The starting design was a nanobody (VHH) of 112 residues, directed against a RelE/ParE family toxin from a type II toxin-antitoxin system. All structures and effects on binding described here were computed, and none has been tested by experiment.

Target sequence: MICLSDFMAYSLKYNEKAKQEIKKHCKKNKEMEKVIRRKLRQIIENPFYFKPLRKPMQNLRRVHILKSFVLVYSIQEKDKTVTVELFKHHDEVYKF

Starting nanobody: EVQLVESGGGLVQAGGSLRLSCVASGIDLGYNLMAWYRQPPGNERDWVATILSVNTDYADSVKGRFTVSRDNAKNTLYLQMNSLEPEDTATYYCWDYFNKIWGQGTLVTVSS

Residues are numbered sequentially along each chain, not by an antibody convention. In CDR1, the nanobody's Tyr31 lay against the target's Asn15, the helical residues Lys17, Ala18 and Glu21, and the strand residues Leu86 and Lys88, and it hydrogen-bonded to the backbone of Phe87. Nearby, the nanobody's Asp28 formed a salt bridge with Lys17.

In CDR2, Leu52 rested on the target's Leu60, Glu85 and Leu86, Ser53 hydrogen-bonded to Asn15 and Glu85, and Asn55 and Asp57 met Asn59. A target loop presented Pro56 to the nanobody's framework Trp47, and Met57 to its Leu33 and Tyr97. In CDR3, Phe98 covered the target's Leu86, Lys88 and Val93.

## Variant 1: position 100

K100N brought a predicted gain in binding. Lys100, in CDR3, had made no steady contact, whereas Asn100 settled against Phe96 at the target's C-terminus. A short, neutral amide may lie beside that aromatic ring more readily than a long, charged lysine. This variant became the current lead.

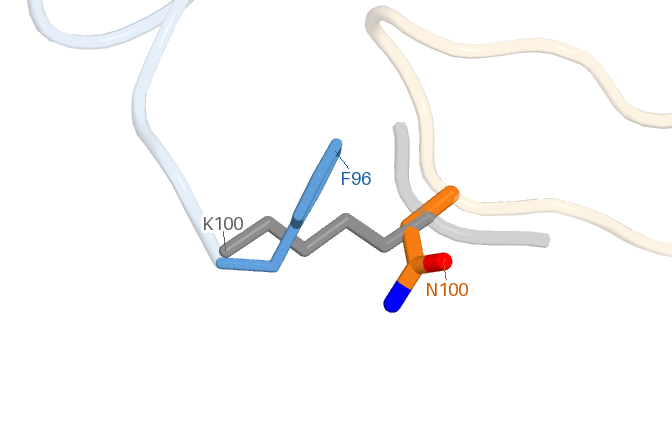
K100N beside the target's Phe96, with the old side chain in gray, the new one in orange and the target in blue. Each close-up shows one of several predicted models, with close polar atoms joined by dashes; the description keeps to bonds found in a majority of the models.

## Variant 2: positions 57 and 97

The D57H+Y97F variant showed greatly reduced binding in the prediction. In the current lead, Asp57 touched the target's Asn59, and Tyr97 lay against Met57 and Phe96. The variant had no reliable placement on the target, so its contacts could not be read. Either the new imidazole or the missing tyrosine hydroxyl could have been responsible.

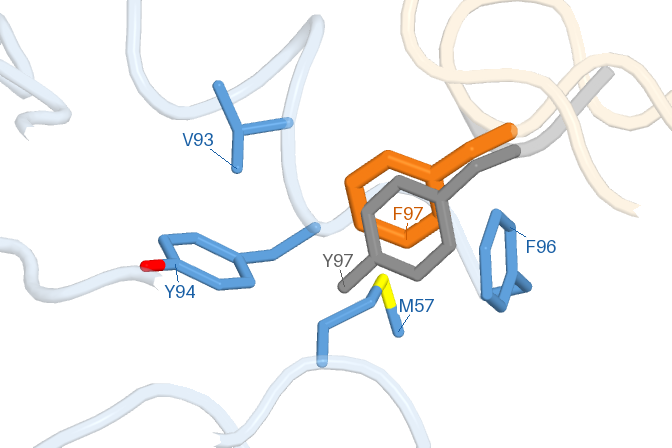
Y97F laid onto the earlier pose, near the target's Met57, Val93, Tyr94 and Phe96.

## Variant 3: positions 31 and 52

Y31V+L52E sharply weakened predicted binding, and no convincing complex emerged. Valine lacks both the reach and the hydrogen-bonding group of Tyr31. Glutamate at position 52 would bring a negative charge against the target's two leucines and its acidic Glu85. Both were plausible liabilities, but this variant could not separate them.

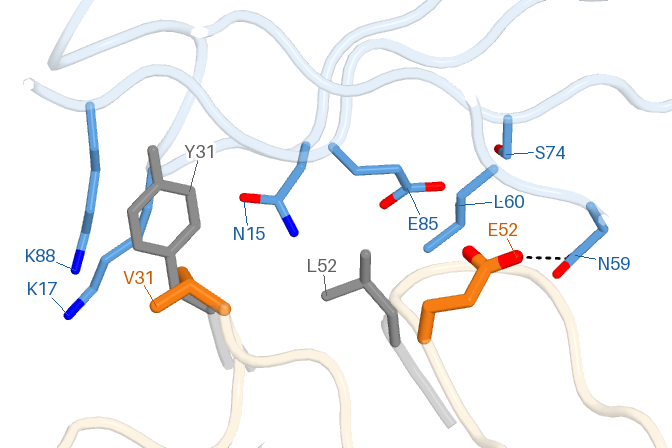
Y31V+L52E among the target's Asn15, Lys17, Leu60, Glu85 and Lys88.

## Variant 4: positions 31, 52, 97 and 98

Carrying Y31L+L52F+Y97F+F98Y, the nanobody was predicted to bind far worse than the current lead. All four side chains stayed hydrophobic or aromatic, yet the pose became uncertain. Leu31 could not offer tyrosine's hydrogen bond to the target's Phe87, Phe52 added bulk, and a hydroxyl was removed at position 97 and added at 98. Preserving general character across these contacts was apparently not enough.

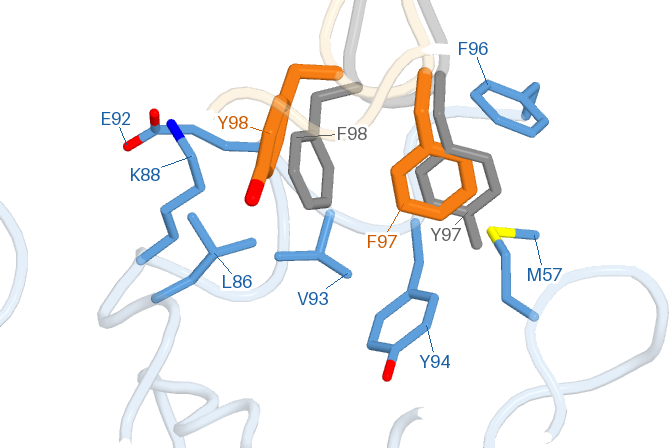
F98Y and Y97F laid onto the earlier pose, with the target's Met57, Leu86, Lys88, Val93 and Phe96.

## Variant 5: position 31

The Y31H variant was set against the current lead, and its modeled binding was far inferior, with no dependable pose. As a single change, it isolated the importance of Tyr31. Histidine is aromatic and can hydrogen-bond, but it is shorter and more polar. It probably could not both fill the space between the target's helix and strand and reach the Phe87 backbone.

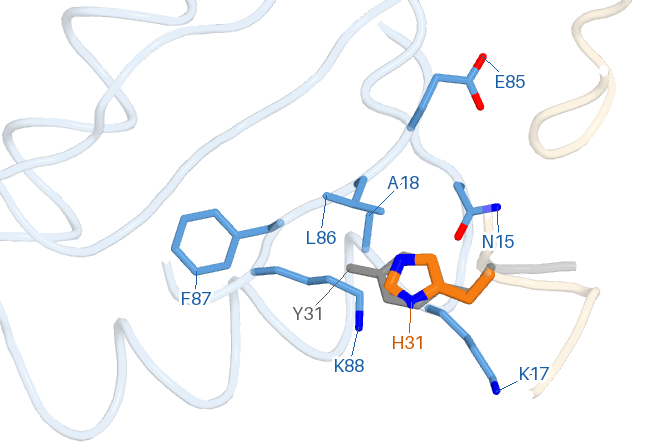
Y31H with the target's Asn15, Lys17, Ala18, Leu86, Phe87 and Lys88.

## Variant 6: positions 33 and 57

With L33W+D57Q, the nanobody was expected to be a much weaker binder. Leu33 had touched the target's Met57 and Asp57 its Asn59, so both changes faced the same loop. A large indole may have crowded the methionine, although without a trustworthy pose the glutamine could not be ruled out as the cause.

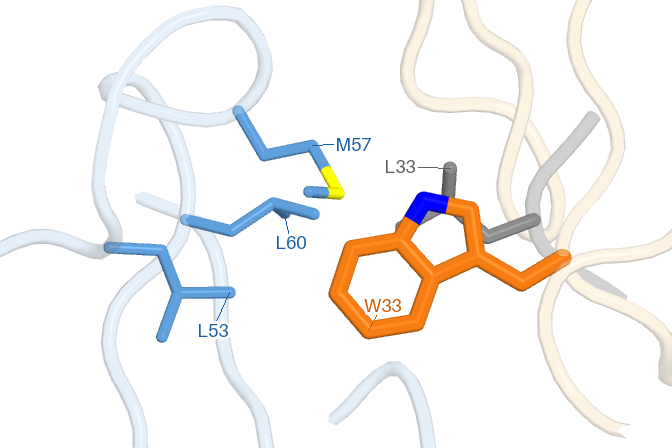
L33W near the target's Leu53, Met57 and Leu60.

## Variant 7: positions 31 and 97

Y31W+Y97N led to a large predicted loss, leaving the complex poorly defined. Tryptophan is wider than Tyr31 and holds its hydrogen-bond donor in a different place. Asparagine removed the ring that Tyr97 had laid against the target's Met57 and Phe96. Two aromatic contacts were thus disturbed at once, and the share of each was unknown.

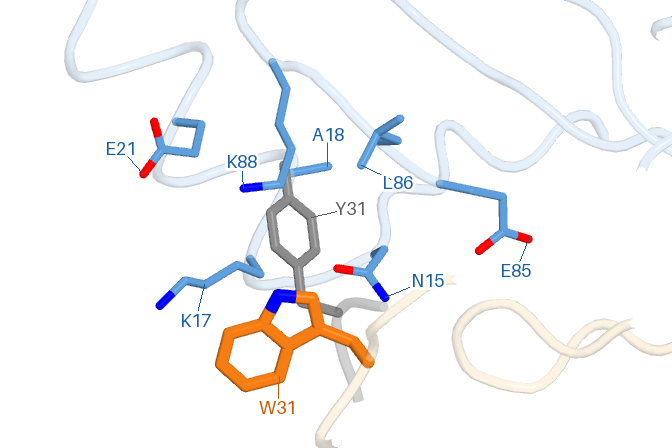
Y31W among the target's Asn15, Lys17, Ala18, Glu21, Leu86 and Lys88.

## Variant 8: positions 52 and 53

The L52F+S53G variant showed reduced binding in the model. Phe52 kept the leucine's contacts with the target's Leu60, Glu85 and Leu86. Ser53 only grazed Asn15 and Glu85 in the current lead, and Gly53 retained just the brush with Glu85. CDR3 actually gained contacts with the target's Lys95 and Phe96, so the contacts did not explain the loss. A strained fit of the ring or a more flexible CDR2 was possible.

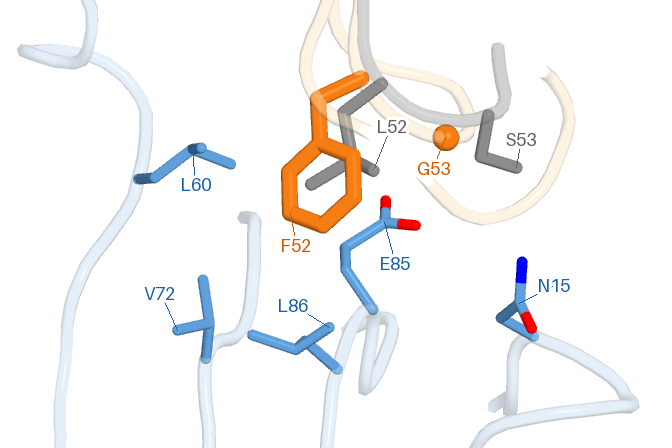
L52F+S53G with the target's Asn15, Leu60, Val72, Glu85 and Leu86.

## Variant 9: positions 57 and 100

D57N+N100D lowered predicted binding. Asn57 made only glancing contact with the target's Pro56 and Asn59. Asp100 gave up the contact with Phe96 and merely approached Lys95, while Phe98 lost its contact with the target's Lys88. A carboxylate may suit the Phe96 ring less well than an amide, but both changed sites had loosened and either could have mattered.

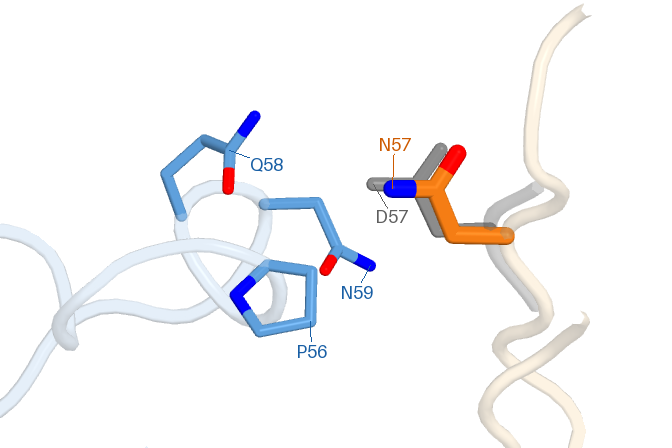
D57N beside the target's Pro56, Gln58 and Asn59.

## Variant 10: positions 31, 55, 56 and 98

Carrying Y31R+N55T+T56S+F98Q, the nanobody was predicted to bind far more weakly than the current lead and found no clear pose. Asn55 and Thr56 had only skimmed the target, whereas Tyr31 and Phe98 had both rested on its Leu86 and Lys88. Arg31 would also put a positive charge near the target's Lys17 and Lys88. Given the result for Y31H, losing the tyrosine was a likely contributor.

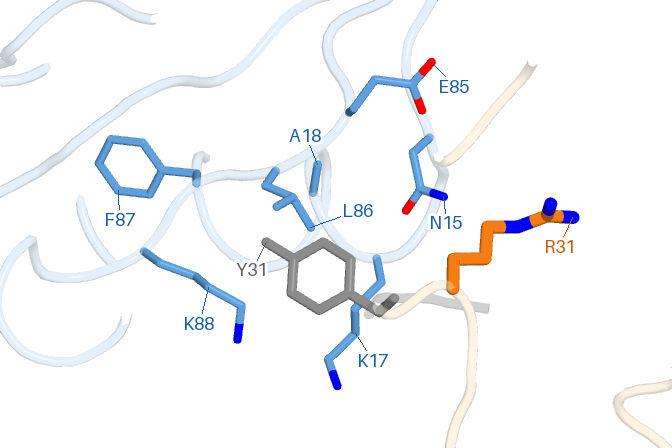
Y31R laid onto the earlier pose, near the target's Lys17, Ala18, Phe87 and Lys88.

## Variant 11: position 99

When N99R was compared with the current lead, predicted binding was about the same. Asn99 had no steady partner, and Arg99 came only lightly against the target's Glu92, Val93 and Lys95, forming no salt bridge. Elsewhere, new contacts with the target's Met57 and Lys88 were accompanied by losses at Asn15 and Asn59. The change was not retained.

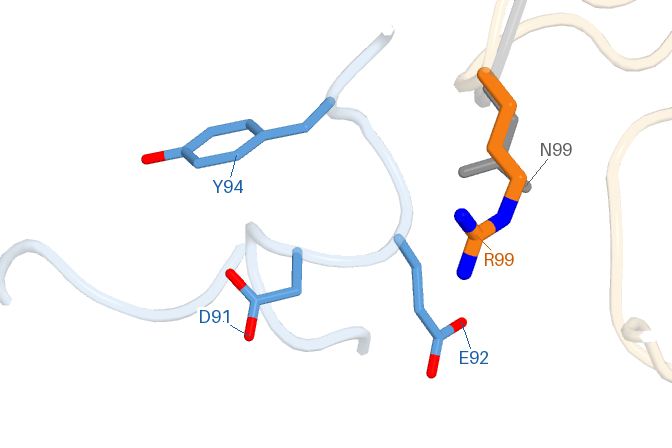
N99R, with the old binder laid onto the new pose, near the target's Asp91, Glu92 and Tyr94.

## Variant 12: positions 97 and 98

With Y97Q+F98P, the nanobody was expected to be a weaker binder. Gln97 lost the tyrosine's contact with the target's Met57 and only brushed Val93, Lys95 and Phe96. Pro98 left Leu86, Lys88 and Val93 for a faint contact with Glu92. Removing both CDR3 rings probably cost more nonpolar packing than new CDR2 contacts with the target's Asn59 and Glu85 could repay.

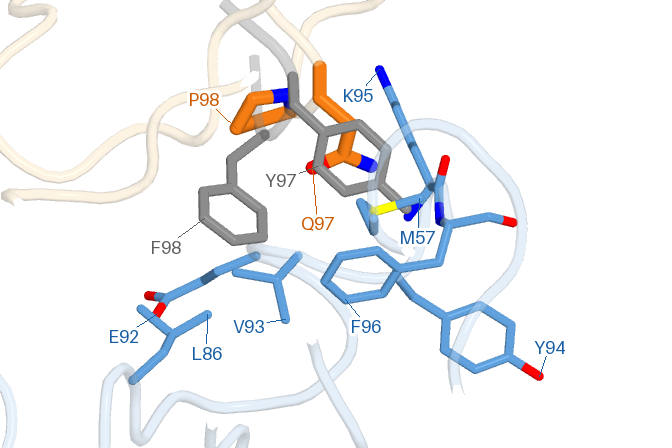
Y97Q+F98P with the target's Met57, Leu86, Glu92, Val93 and Phe96.

## Variant 13: positions 33 and 53

L33S+S53K produced a large drop in predicted binding, and the nanobody could not be placed with confidence. Ser33 withdrew the nonpolar surface that leucine had offered the target's Met57. Lys53 might have complemented the target's Glu85 in charge, but may have been too long for the space beside Asn15. Neither explanation was tested alone.

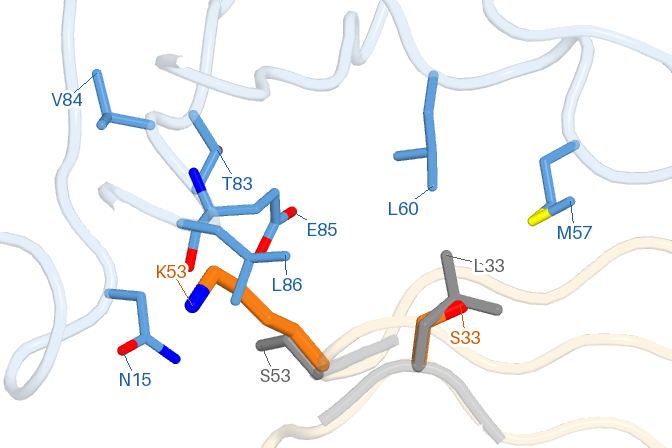
L33S+S53K laid onto the earlier pose, with the target's Asn15, Met57, Leu60 and Glu85.

## Variant 14: position 53

The S53N variant showed essentially unchanged binding in the prediction. Where serine had made marginal contact, Asn53 hydrogen-bonded to both the side chain and the backbone of the target's Glu85. The pose shifted, however, adding contacts with the target's Leu53, Met57 and Val70 while separating the nanobody's Leu52 from Leu86 and its Asp57 from Asn59. Gains and losses appeared to cancel, and the current lead stayed.

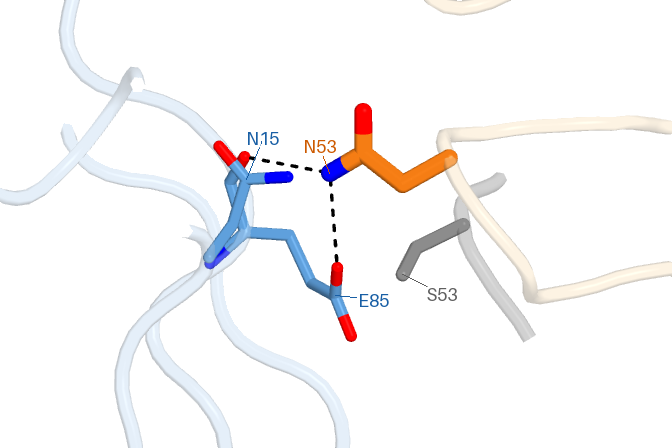
S53N beside the target's Asn15 and Glu85.

## Variant 15: positions 53, 55, 98 and 99

S53N+N55R+F98N+N99R increased predicted binding. Asn53 again bonded to the target's Glu85 and also lay against Asn15. Arg55, replacing a loosely engaged asparagine, reached along the target's strands to form a salt bridge with Glu85, hydrogen-bond to Thr83 and rest on Gln76.

Asn98 gave up the phenylalanine's packing but made a backbone-to-backbone hydrogen bond with the target's Tyr94, while Arg99 touched Glu92 and Tyr94 only lightly. The nanobody's Asn32 gained a hydrogen bond to Lys88, and its Thr50 and Trp95 closed on Met57.

Because S53N and N99R had each been neutral alone, the gain probably involved N55R, F98N or cooperation among the changes. The network around Glu85 was an attractive, though unproven, explanation. All four changes passed into the new current lead.

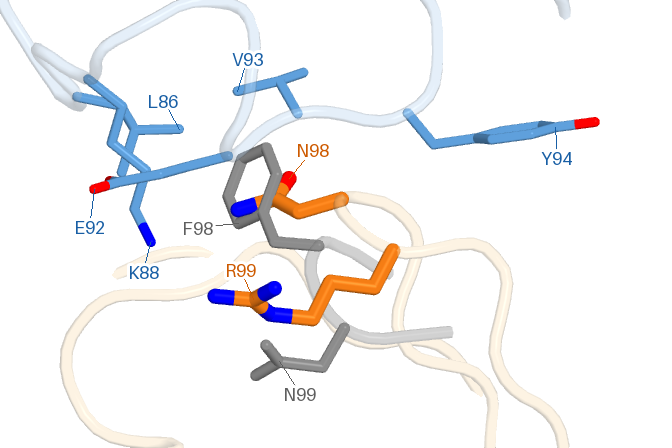
F98N and N99R with the target's Leu86, Lys88, Glu92, Val93 and Tyr94.

## Variant 16: positions 50 and 55

Carrying T50K+R55V, the nanobody was predicted to bind far worse than the current lead, with no settled pose. Valine could not reproduce the salt bridge from Arg55 to the target's Glu85 or its hydrogen bond to Thr83. Lys50 placed a long, charged side chain where threonine had touched the nonpolar Met57. Either change might have been enough.

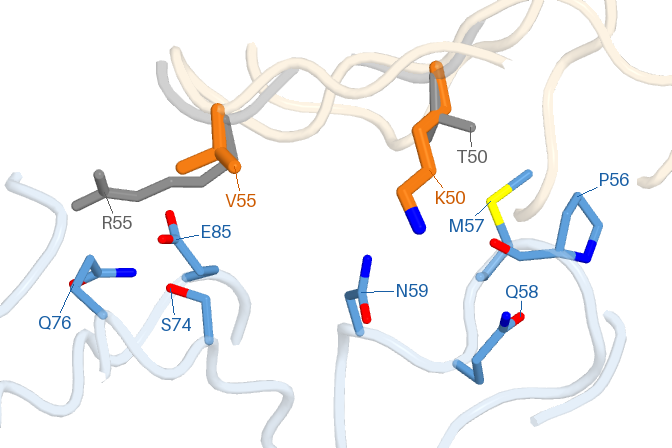
T50K+R55V laid onto the earlier pose, near the target's Met57, Asn59, Ser74, Gln76 and Glu85.

## Variant 17: positions 56 and 57

The T56I+D57R variant was set against the current lead, and its modeled binding was superior. Asp57 had hydrogen-bonded to the target's Asn59. The longer Arg57 lay along Asn59 and hydrogen-bonded to the backbone of Pro56, whose carbonyl is a natural partner for a guanidinium group. Elsewhere, the nanobody's Asn53 gained a hydrogen bond to Asn15, and its Arg99 settled against Glu92.

Neither threonine nor isoleucine at position 56 made steady contact. Arg57 was therefore the likelier source of the gain, although Ile56 could have influenced the shape of CDR2. This variant became the current lead.

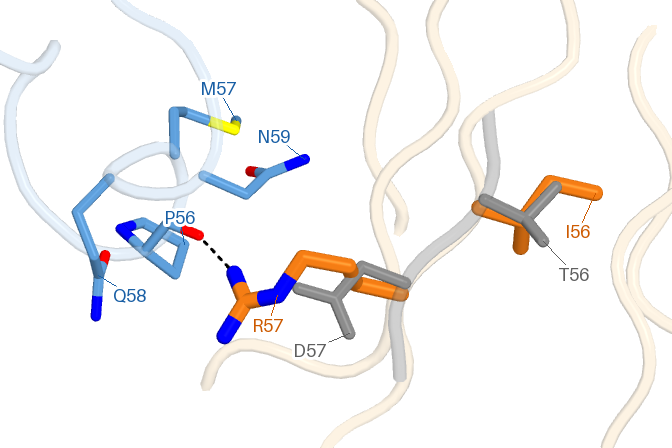
T56I+D57R with the target's Pro56, Met57, Gln58 and Asn59.

## Variant 18: positions 31, 35, 99 and 100

With Y31I+A35D+R99I+N100P, the nanobody was expected to be a far weaker binder, and no credible pose remained. Ile31 removed the tyrosine's ring and hydroxyl, and Asp35 introduced a charge close to the target's Met57. Ile99 and Pro100 replaced side chains that had rested on the target's Glu92 and Tyr94. The causes could not be separated, but the result matched every other variant lacking Tyr31.

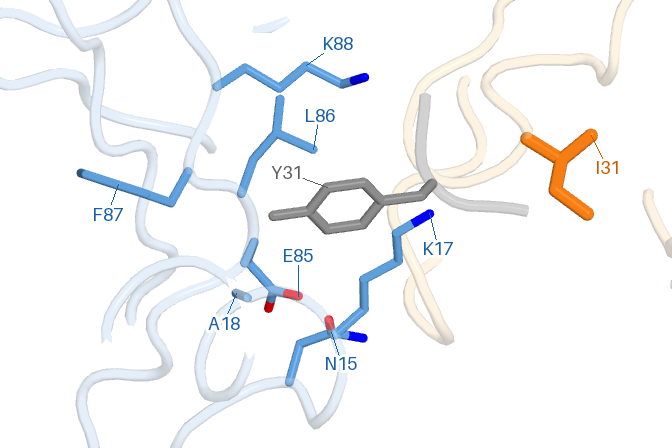
Y31I laid onto the earlier pose, with the target's Lys17, Ala18, Leu86, Phe87 and Lys88.

## The final design

The best design was variant 17, which carried S53N+N55R+T56I+D57R+F98N+N99R+K100N. It was predicted to bind far better than the starting nanobody, through a confidently modeled interface.

Final nanobody: EVQLVESGGGLVQAGGSLRLSCVASGIDLGYNLMAWYRQPPGNERDWVATILNVRIRYADSVKGRFTVSRDNAKNTLYLQMNSLEPEDTATYYCWDYNRNIWGQGTLVTVSS

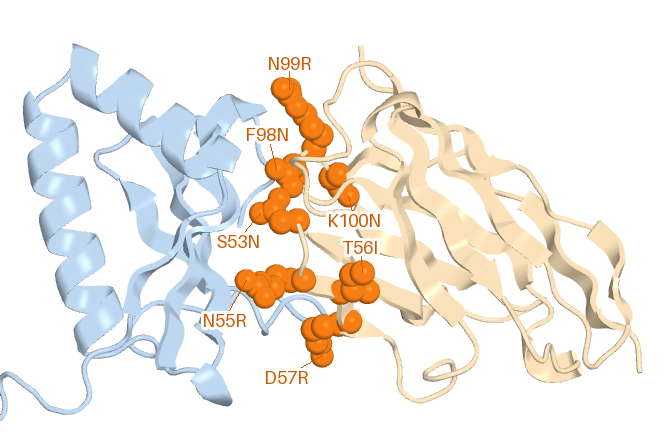
The final complex, with the target in pale blue, the nanobody in pale orange and the side chains that differ from the start as orange spheres.

## What the target favors

The predictions favored, most clearly, tyrosine at nanobody position 31, lying between the target's Lys17–Glu21 helical surface and its Leu86–Lys88 strand and bonding to the Phe87 backbone. They also favored keeping a largely nonpolar surround for the target's Pro56, Met57 and Leu60, supplied by the nanobody's Leu33, Trp47, Thr50, Leu52, Trp95 and Tyr97.

In CDR2, the preferred side chains were hydrogen-bond donors of suitable reach: Asn53 and Arg55 converging on the target's Glu85, and Arg57 extending to its Pro56 backbone. In CDR3, Asn98, Arg99 and Asn100 followed the target's C-terminal segment, showing that a ring at position 98 was dispensable in that setting. Of these polar changes, only K100N gave a predicted gain by itself, so the rest were supported as combinations.

The predictions argued against replacing Tyr31, even with another aromatic residue. With less certainty, because these changes were never made alone, they also disfavored replacing Tyr97, making Leu33 much larger or smaller, enlarging Leu52, putting charges at positions 35, 50 or 52, and exchanging Arg55 for a short nonpolar side chain.